# Mutating a minibinder against a DUF2505 protein

The binder covers a largely hydrophobic surface of helices, strands and loops, with a few charged side chains, on a DUF2505 domain-containing protein from Gammaproteobacteria.

Target: MKYHDTINYPLPADSLFKFFTDPNFFVRKYEAQGATNVRIIHAEVSGSRSTITISRDVPVEVPIPSFARALVPSHITLVQTDEWDTATRKGRLAIEFKGMPVHLKCDITLRDCAGGAIEELAFDIRVSVPLLGGKLEQLIAQDLRLKFKRDMEISLNIMQG

Starting binder, 63 residues in three helices: MDYFEKLLKILADFLDDIDESIDMPMIVIIIKIMNYFLEPDDDEDEDVKKLREILKAIKKALQ

The predicted pose of the binder on its target:
């Protein structure tokens, strides 16, 4: 499933890149979102290009009957790679859901505007599950839309504090 | 009805029933449950009953 969206930031692109190329920004953001075991796997800057790969555990907090508890882990592990080219202001992210047939990719462009910057997001959500994959992709996209504002609010708090 | 057809119908009906405010961790749980039941025990009728009980508990937790 493909899904397009935009984010408006009250900071210019060059200010945003100070954070988007800093692996500690992502660590703080993921921890503020409730992730545990946040680890920097790779962080590299070469000229105008930046690559950050971070592993995190996200809690699964749903009551499950005792006979089924072995089916469901207490956490899921996400491995996210964020890439930027600050010269072209193009980026991408990819999220691997460890041990799951779920892949999320996003191509990103960042441009200045009056009052800040606009981030344009082109998501590609793939769930490789027969017959139900399309429905599961739609539910993921709905969650992304609902969590969108909160992720930006957490990011701004970190950028301003 | 074939076991796999019954499995997919039960899960599709469940997803339609809870098609509101479901988050990523819950979607991962649903996928894990599906993967478990794709390899049924010798008693497919018992596996269907277990699946329905699990989904009922999840639906209750989401209310």
């Amino acid at each position: 499933m493909k899904y397009h969206d935009t984010i408006n930031y009250p900071l210019p692109a060059d200010s945003l890149f100070k954070f988007f190329t800093d692996p500690n920004f992502f660590v703080r953001k993921y921890e503020a979102q409730g992730a545990t075991n946040v680890r920097i796997i790779h962080a590299e800057v070469s000229g105008s290009r930046s690559t950050i790969t971070i592993s995190r555990d996200v809690p699964v907090e749903v009551p499950i009957p005792s006979f089924a508890r072995a089916l469901v882990p207490s956490h899921i592990t996400l491995v996210q790679t964020d890439e930027w080219d600050t010269a072209t202001r193009k980026g991408r992210l990819a999220i691997e859901f460890k041990g799951m047939p779920v892949h999320l990719k996003c191509d990103i462009t960042l441009r200045d505007c009056a009052g800040g910057a606009i981030e344009e997001l082109a998501f590609d959500i793939r769930v490789s599950v027969p017959l139900l994959g399309g429905k599961l992709e739609q539910l993921i996209a709905q969650d992304l839309r609902l969590k969108f504002k909160r992720d930006m609010e957490i990011s701004l708090n970190i950028m301003q504090g | 009805m074939d076991y796999f057809e019954k499995l997919l119908k039960i899960l599709a009906d469940f997803l339609d029933d809870i098609d509101e405010s479901i988050d990523m961790p819950m979607i991962v749980i649903i996928i894990k449950i599906m993967n478990y039941f794709l390899e049924p025990d010798d008693d497919e009728d018992e596996d269907v009953k277990k699946l329905r009980e699990i989904l009922k508990a999840i639906k209750k937790a989401l209310q």

All structures and changes in binding here are predicted, not measured. Each trial mutates the working design, the best binder so far, and mutations carry forward only where stated.

## Trial 1: aspartate 16 to proline, isoleucine 22 to histidine

In helix 1, Asp16 forms a salt bridge with target Lys135, while loop residue Ile22 touches target Leu139. Does this pair of mutations disrupt association?

Result: Yes, predicted association is severely disrupted, and no reliable binding arrangement emerges. Proline cannot keep the salt bridge and may distort the helix, but neither mutation is tested alone.

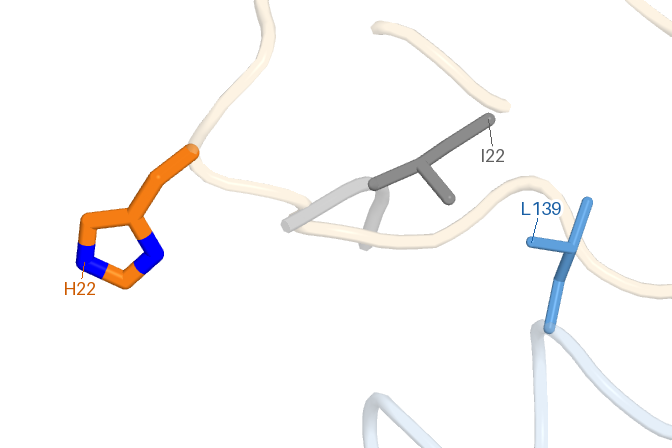
Isoleucine 22 to histidine, overlaid on the earlier pose, with the old side chain gray, the new orange and target Leu139 blue. In every panel, a dashed line is a polar contact in that particular model; the discussion ignores those that don't recur across predictions.

## Trial 2: methionine 24 to lysine

Met24, in helix 2, rests against target Phe97 and Ile140, and its backbone hydrogen-bonds to Asp143. Would the variant bind more weakly or more strongly?

Result: Much more weakly, the prediction says. The binder cannot be placed with confidence, plausibly because burying a charge among hydrophobic residues is costly.

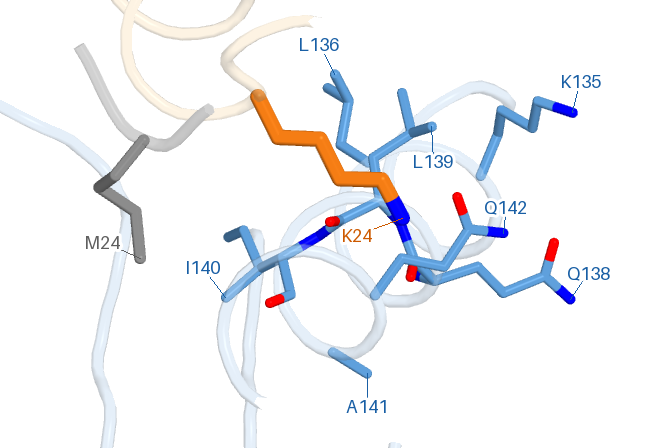
Methionine 24 to lysine, overlaid on the earlier pose, near target Leu136, Leu139 and Ile140.

## Trial 3: methionine 24 to isoleucine

The same methionine, beside target Phe97 and Ile140, becomes a branched residue. Does predicted binding go up, go down or stay flat?

Result: Up, and Ile24 joins the working design. It keeps methionine's contacts and adds packing against target Asp143 and Leu144, suggesting a better fit to this hydrophobic site. Other contacts shift, and binder Asp19 loses its salt bridge to target Lys135.

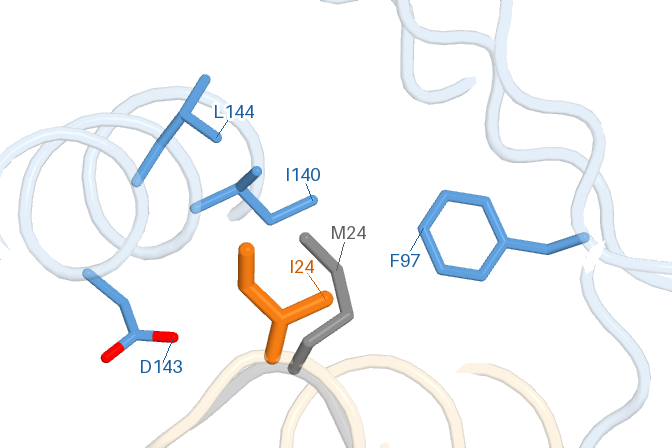
Methionine 24 to isoleucine, with target Phe97, Ile140, Asp143 and Leu144.

## Trial 4: leucine 11 to isoleucine

Leu11, in helix 1, touches target Leu132. What impact on binding would you expect?

Result: A negligible one is predicted. Ile11 still meets Leu132, so either branching pattern seems to serve.

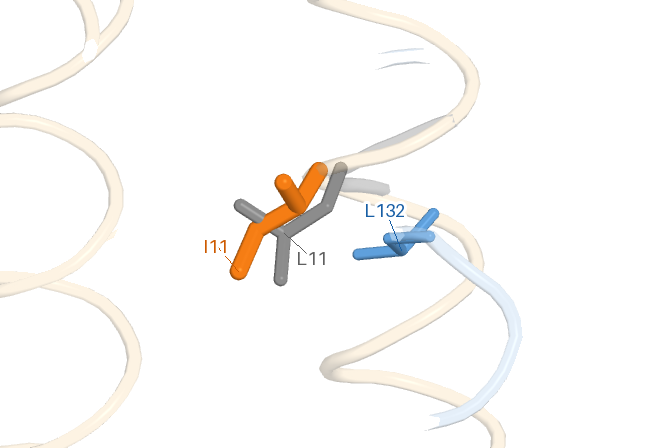
Leucine 11 to isoleucine, with target Leu132.

## Trial 5: isoleucine 24 to arginine

Ile24 sits among target Phe97, Ile140, Asp143 and Leu144. Would one anticipate poorer binding with arginine?

Result: Yes, far weaker binding is anticipated, with no dependable model of the complex. As with lysine, nearby Asp143 apparently cannot compensate for a charge in hydrophobic surroundings.

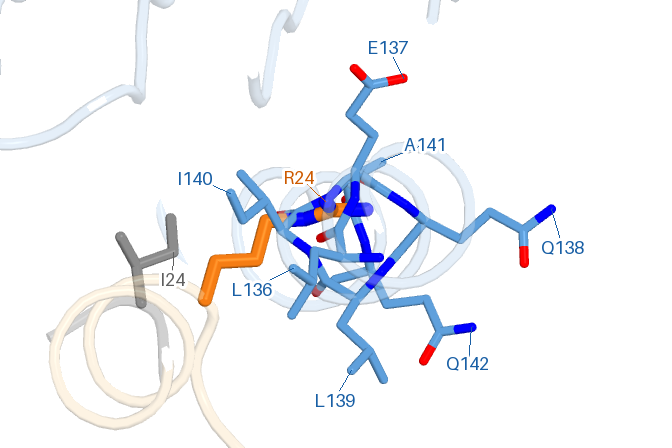
Isoleucine 24 to arginine, overlaid on the earlier pose, near target Leu136, Leu139 and Ile140.

## Trial 6: isoleucine 33 to leucine

Ile33, in helix 2, leans on target Leu71. Does leucine disrupt association?

Result: Yes, predicted association weakens. Leu33 still touches Leu71, but binder Ile24 loses target Leu144 and binder Val28 loses target Phe97, while other contacts form. The altered branching may nudge helix 2 into a poorer fit.

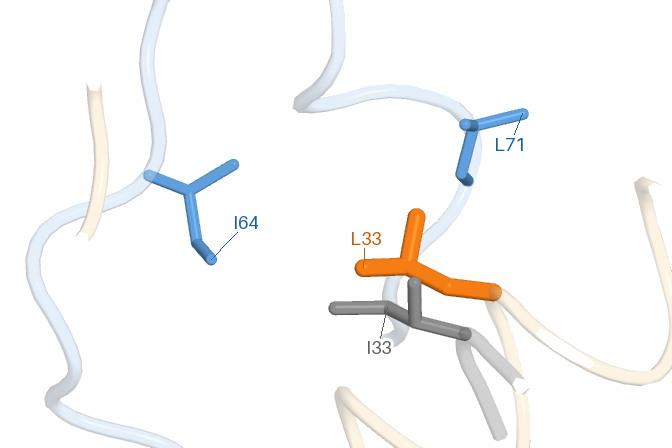
Isoleucine 33 to leucine, with target Ile64 and Leu71.

## Trial 7: methionine 26 to glycine

Met26, in helix 2, lies against target Val62. Would binding be weaker or stronger without its side chain?

Result: Probably neither; the predictions are roughly equal. Gly26 only grazes Val62, suggesting that this contact contributes little.

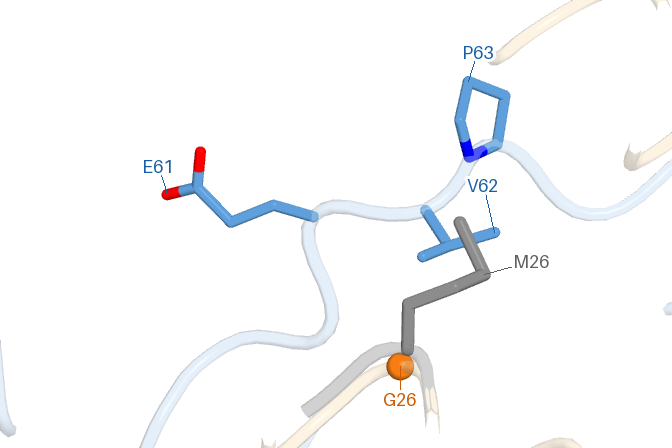
Methionine 26 to glycine, with target Glu61, Val62 and Pro63.

## Trial 8: isoleucine 18 to alanine, glutamate 53 to methionine

Loop residue Ile18 has no lasting target contact, while Glu53, in helix 3, touches target Phe67. Is predicted binding up, down or flat?

Result: Flat. Ala18 likewise finds no steady partner, and Met53 keeps the Phe67 contact. A more hydrophobic neighbor for that ring brings no evident gain, though the two mutations could offset each other.

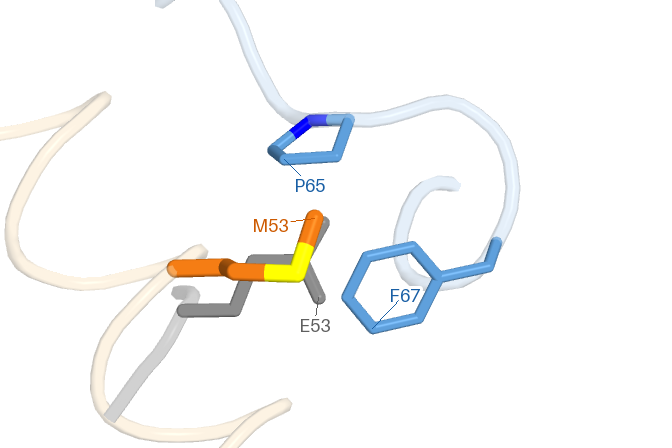
Glutamate 53 to methionine, with target Pro65 and Phe67.

## Trial 9: serine 21 to histidine

Ser21, in the loop before helix 2, makes no consistent target contact. How would you describe histidine's impact on binding?

Result: Positive, by prediction, and His21 enters the working design. It hydrogen-bonds to target Asp143 and lies against both Asp143 and Leu146. The ring probably bridges a gap that serine is too short to cross.

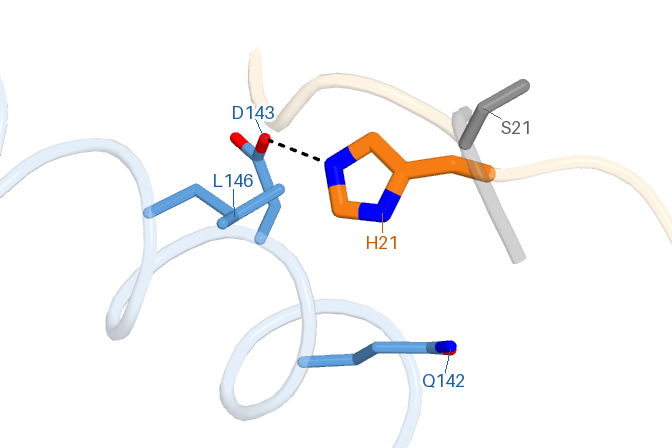
Serine 21 to histidine, with target Gln142, Asp143 and Leu146.

## Trial 10: isoleucine 24 to glutamate, lysine 50 to methionine

Ile24 occupies the site around target Phe97, and Lys50, in helix 3, touches target Phe67. Would one anticipate weaker binding?

Result: Yes, much weaker binding is predicted, and the binder's placement becomes uncertain. Given the lysine and arginine results, charge at 24 is the likely cause, although this trial does not isolate it.

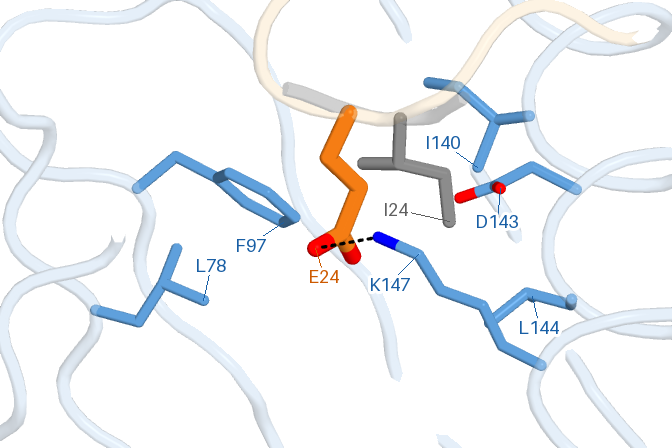
Isoleucine 24 to glutamate, with target Phe97, Ile140, Asp143 and Leu144.

## Trial 11: lysine 50 to asparagine

Lys50 rests on target Phe67. Does a shorter, neutral side chain disrupt association?

Result: No, predicted association is essentially unaffected. Asn50 also reaches Phe67, so lysine's length and charge appear dispensable.

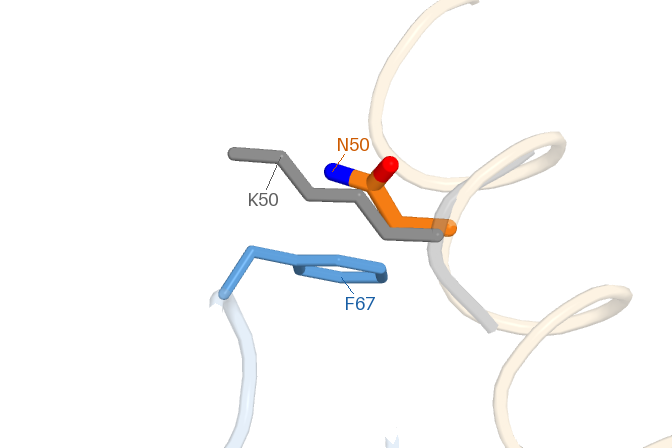
Lysine 50 to asparagine, with target Phe67.

## Trial 12: leucine 8 to phenylalanine

Leu8, in helix 1, contacts target Leu132. Would an aromatic ring weaken binding or strengthen it?

Result: Probably neither; modelled binding is about equal. Phe8 spreads across target Pro130, Leu131 and Leu132, and the contacts do not explain why this wider coverage gains nothing.

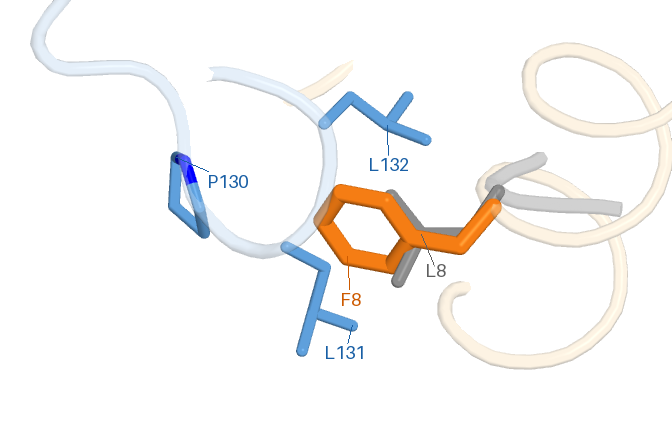
Leucine 8 to phenylalanine, with target Pro130, Leu131 and Leu132.

## Trial 13: isoleucine 58 to serine

Ile58, in helix 3, meets target Val62 in the working design. Up, down or flat: where does predicted binding go?

Result: Down, sharply. Ser58 only brushes target Val62 and Pro63. A small polar residue probably leaves this hydrophobic loop poorly covered, and may also loosen the binder's own packing.

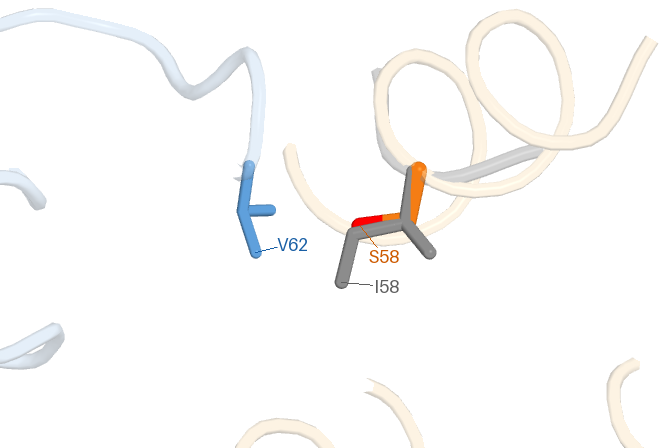
Isoleucine 58 to serine, with target Val62.

## Trial 14: methionine 26 to valine

Met26 also touches target Val62. What is valine's likely impact on binding?

Result: Negligible, as computed. Val26 keeps that contact, while binder Asp23 pairs with target Lys147 but approaches the like-charged Asp143. Together with the glycine result, this suggests a tolerant position.

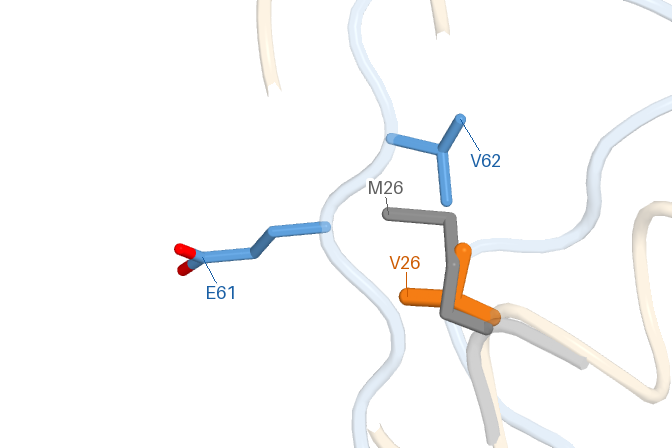
Methionine 26 to valine, with target Glu61 and Val62.

## Trial 15: alanine 12 to methionine

Ala12, in helix 1, scarcely reaches target Leu132. Would one expect the variant to bind less well?

Result: No, comparable binding is expected. Met12 settles against Leu132, and binder Leu8 gains target Leu131. As with Phe8, extra contact in this region seems to add little.

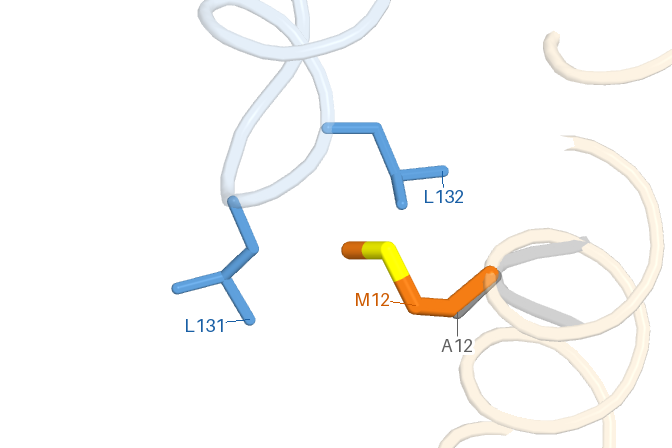
Alanine 12 to methionine, with target Leu131 and Leu132.

## Trial 16: proline 25 to glutamate, lysine 32 to isoleucine

In helix 2, Pro25 touches target Val58, and Lys32 lies across target Pro73 and Met100. Do these mutations disrupt association?

Result: No, predicted association is promoted, and both are kept. Glu25 retains Val58 and forms a salt bridge with target Lys147, although it nears the like-charged Asp143. Ile32 retains both of lysine's nonpolar partners, and binder Ile18 and Ile22 now meet target Leu139. The salt bridge, a better hydrophobic match at 32, or both could explain the gain.

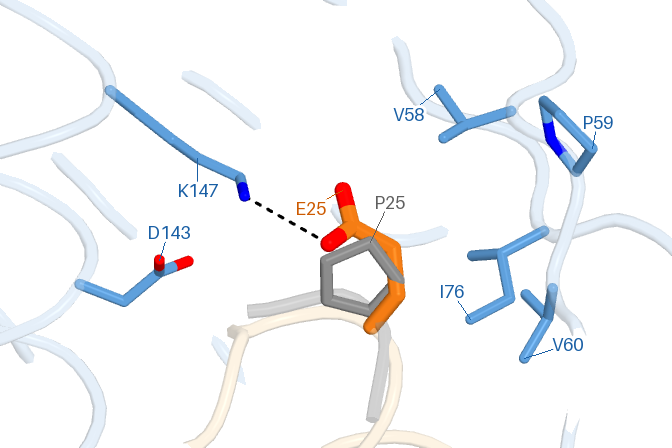
Proline 25 to glutamate, with target Val58, Asp143 and Lys147.

## What this target wants from a binder

The best design comes from trial 16 and carries His21, Ile24, Glu25 and Ile32. Its predicted binding is far better than the starting binder's, and its interface is confidently modelled.

Final binder: MDYFEKLLKILADFLDDIDEHIDIEMIVIIIIIMNYFLEPDDDEDEDVKKLREILKAIKKALQ

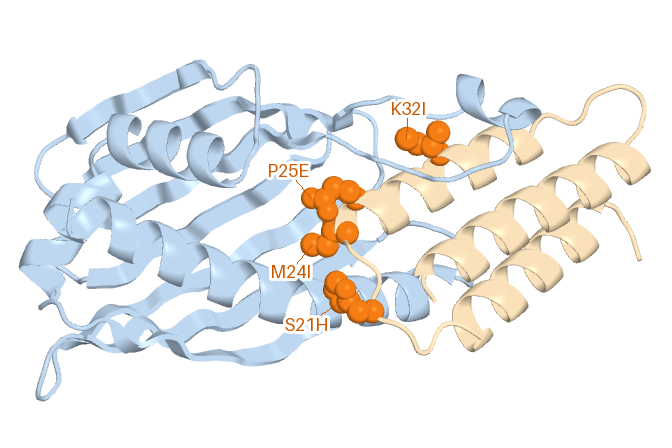
The final complex, with the target pale blue, the binder pale orange and mutated side chains as orange spheres.

The predictions favor a hydrophobic face on helix 2, where binder Ile24, Ile27, Val28, Ile29 and Ile31 cover the surface around target Val62, Phe97, Met100 and Ile140. Isoleucine is the best residue tried at 24 and outperforms leucine at 33. In helix 3, position 58 appears to need a bulky nonpolar side chain.

Beside this core, they favor histidine at 21, within reach of target Asp143, and Glu25, next to target Lys147, in combination with Ile32. Binder positions 8, 11, 12, 26 and 50 tolerate the single mutations tried but gain nothing from them. The clearest changes to avoid, by these predictions, are a charge of either sign at 24, serine at 58, and Pro16 combined with His22.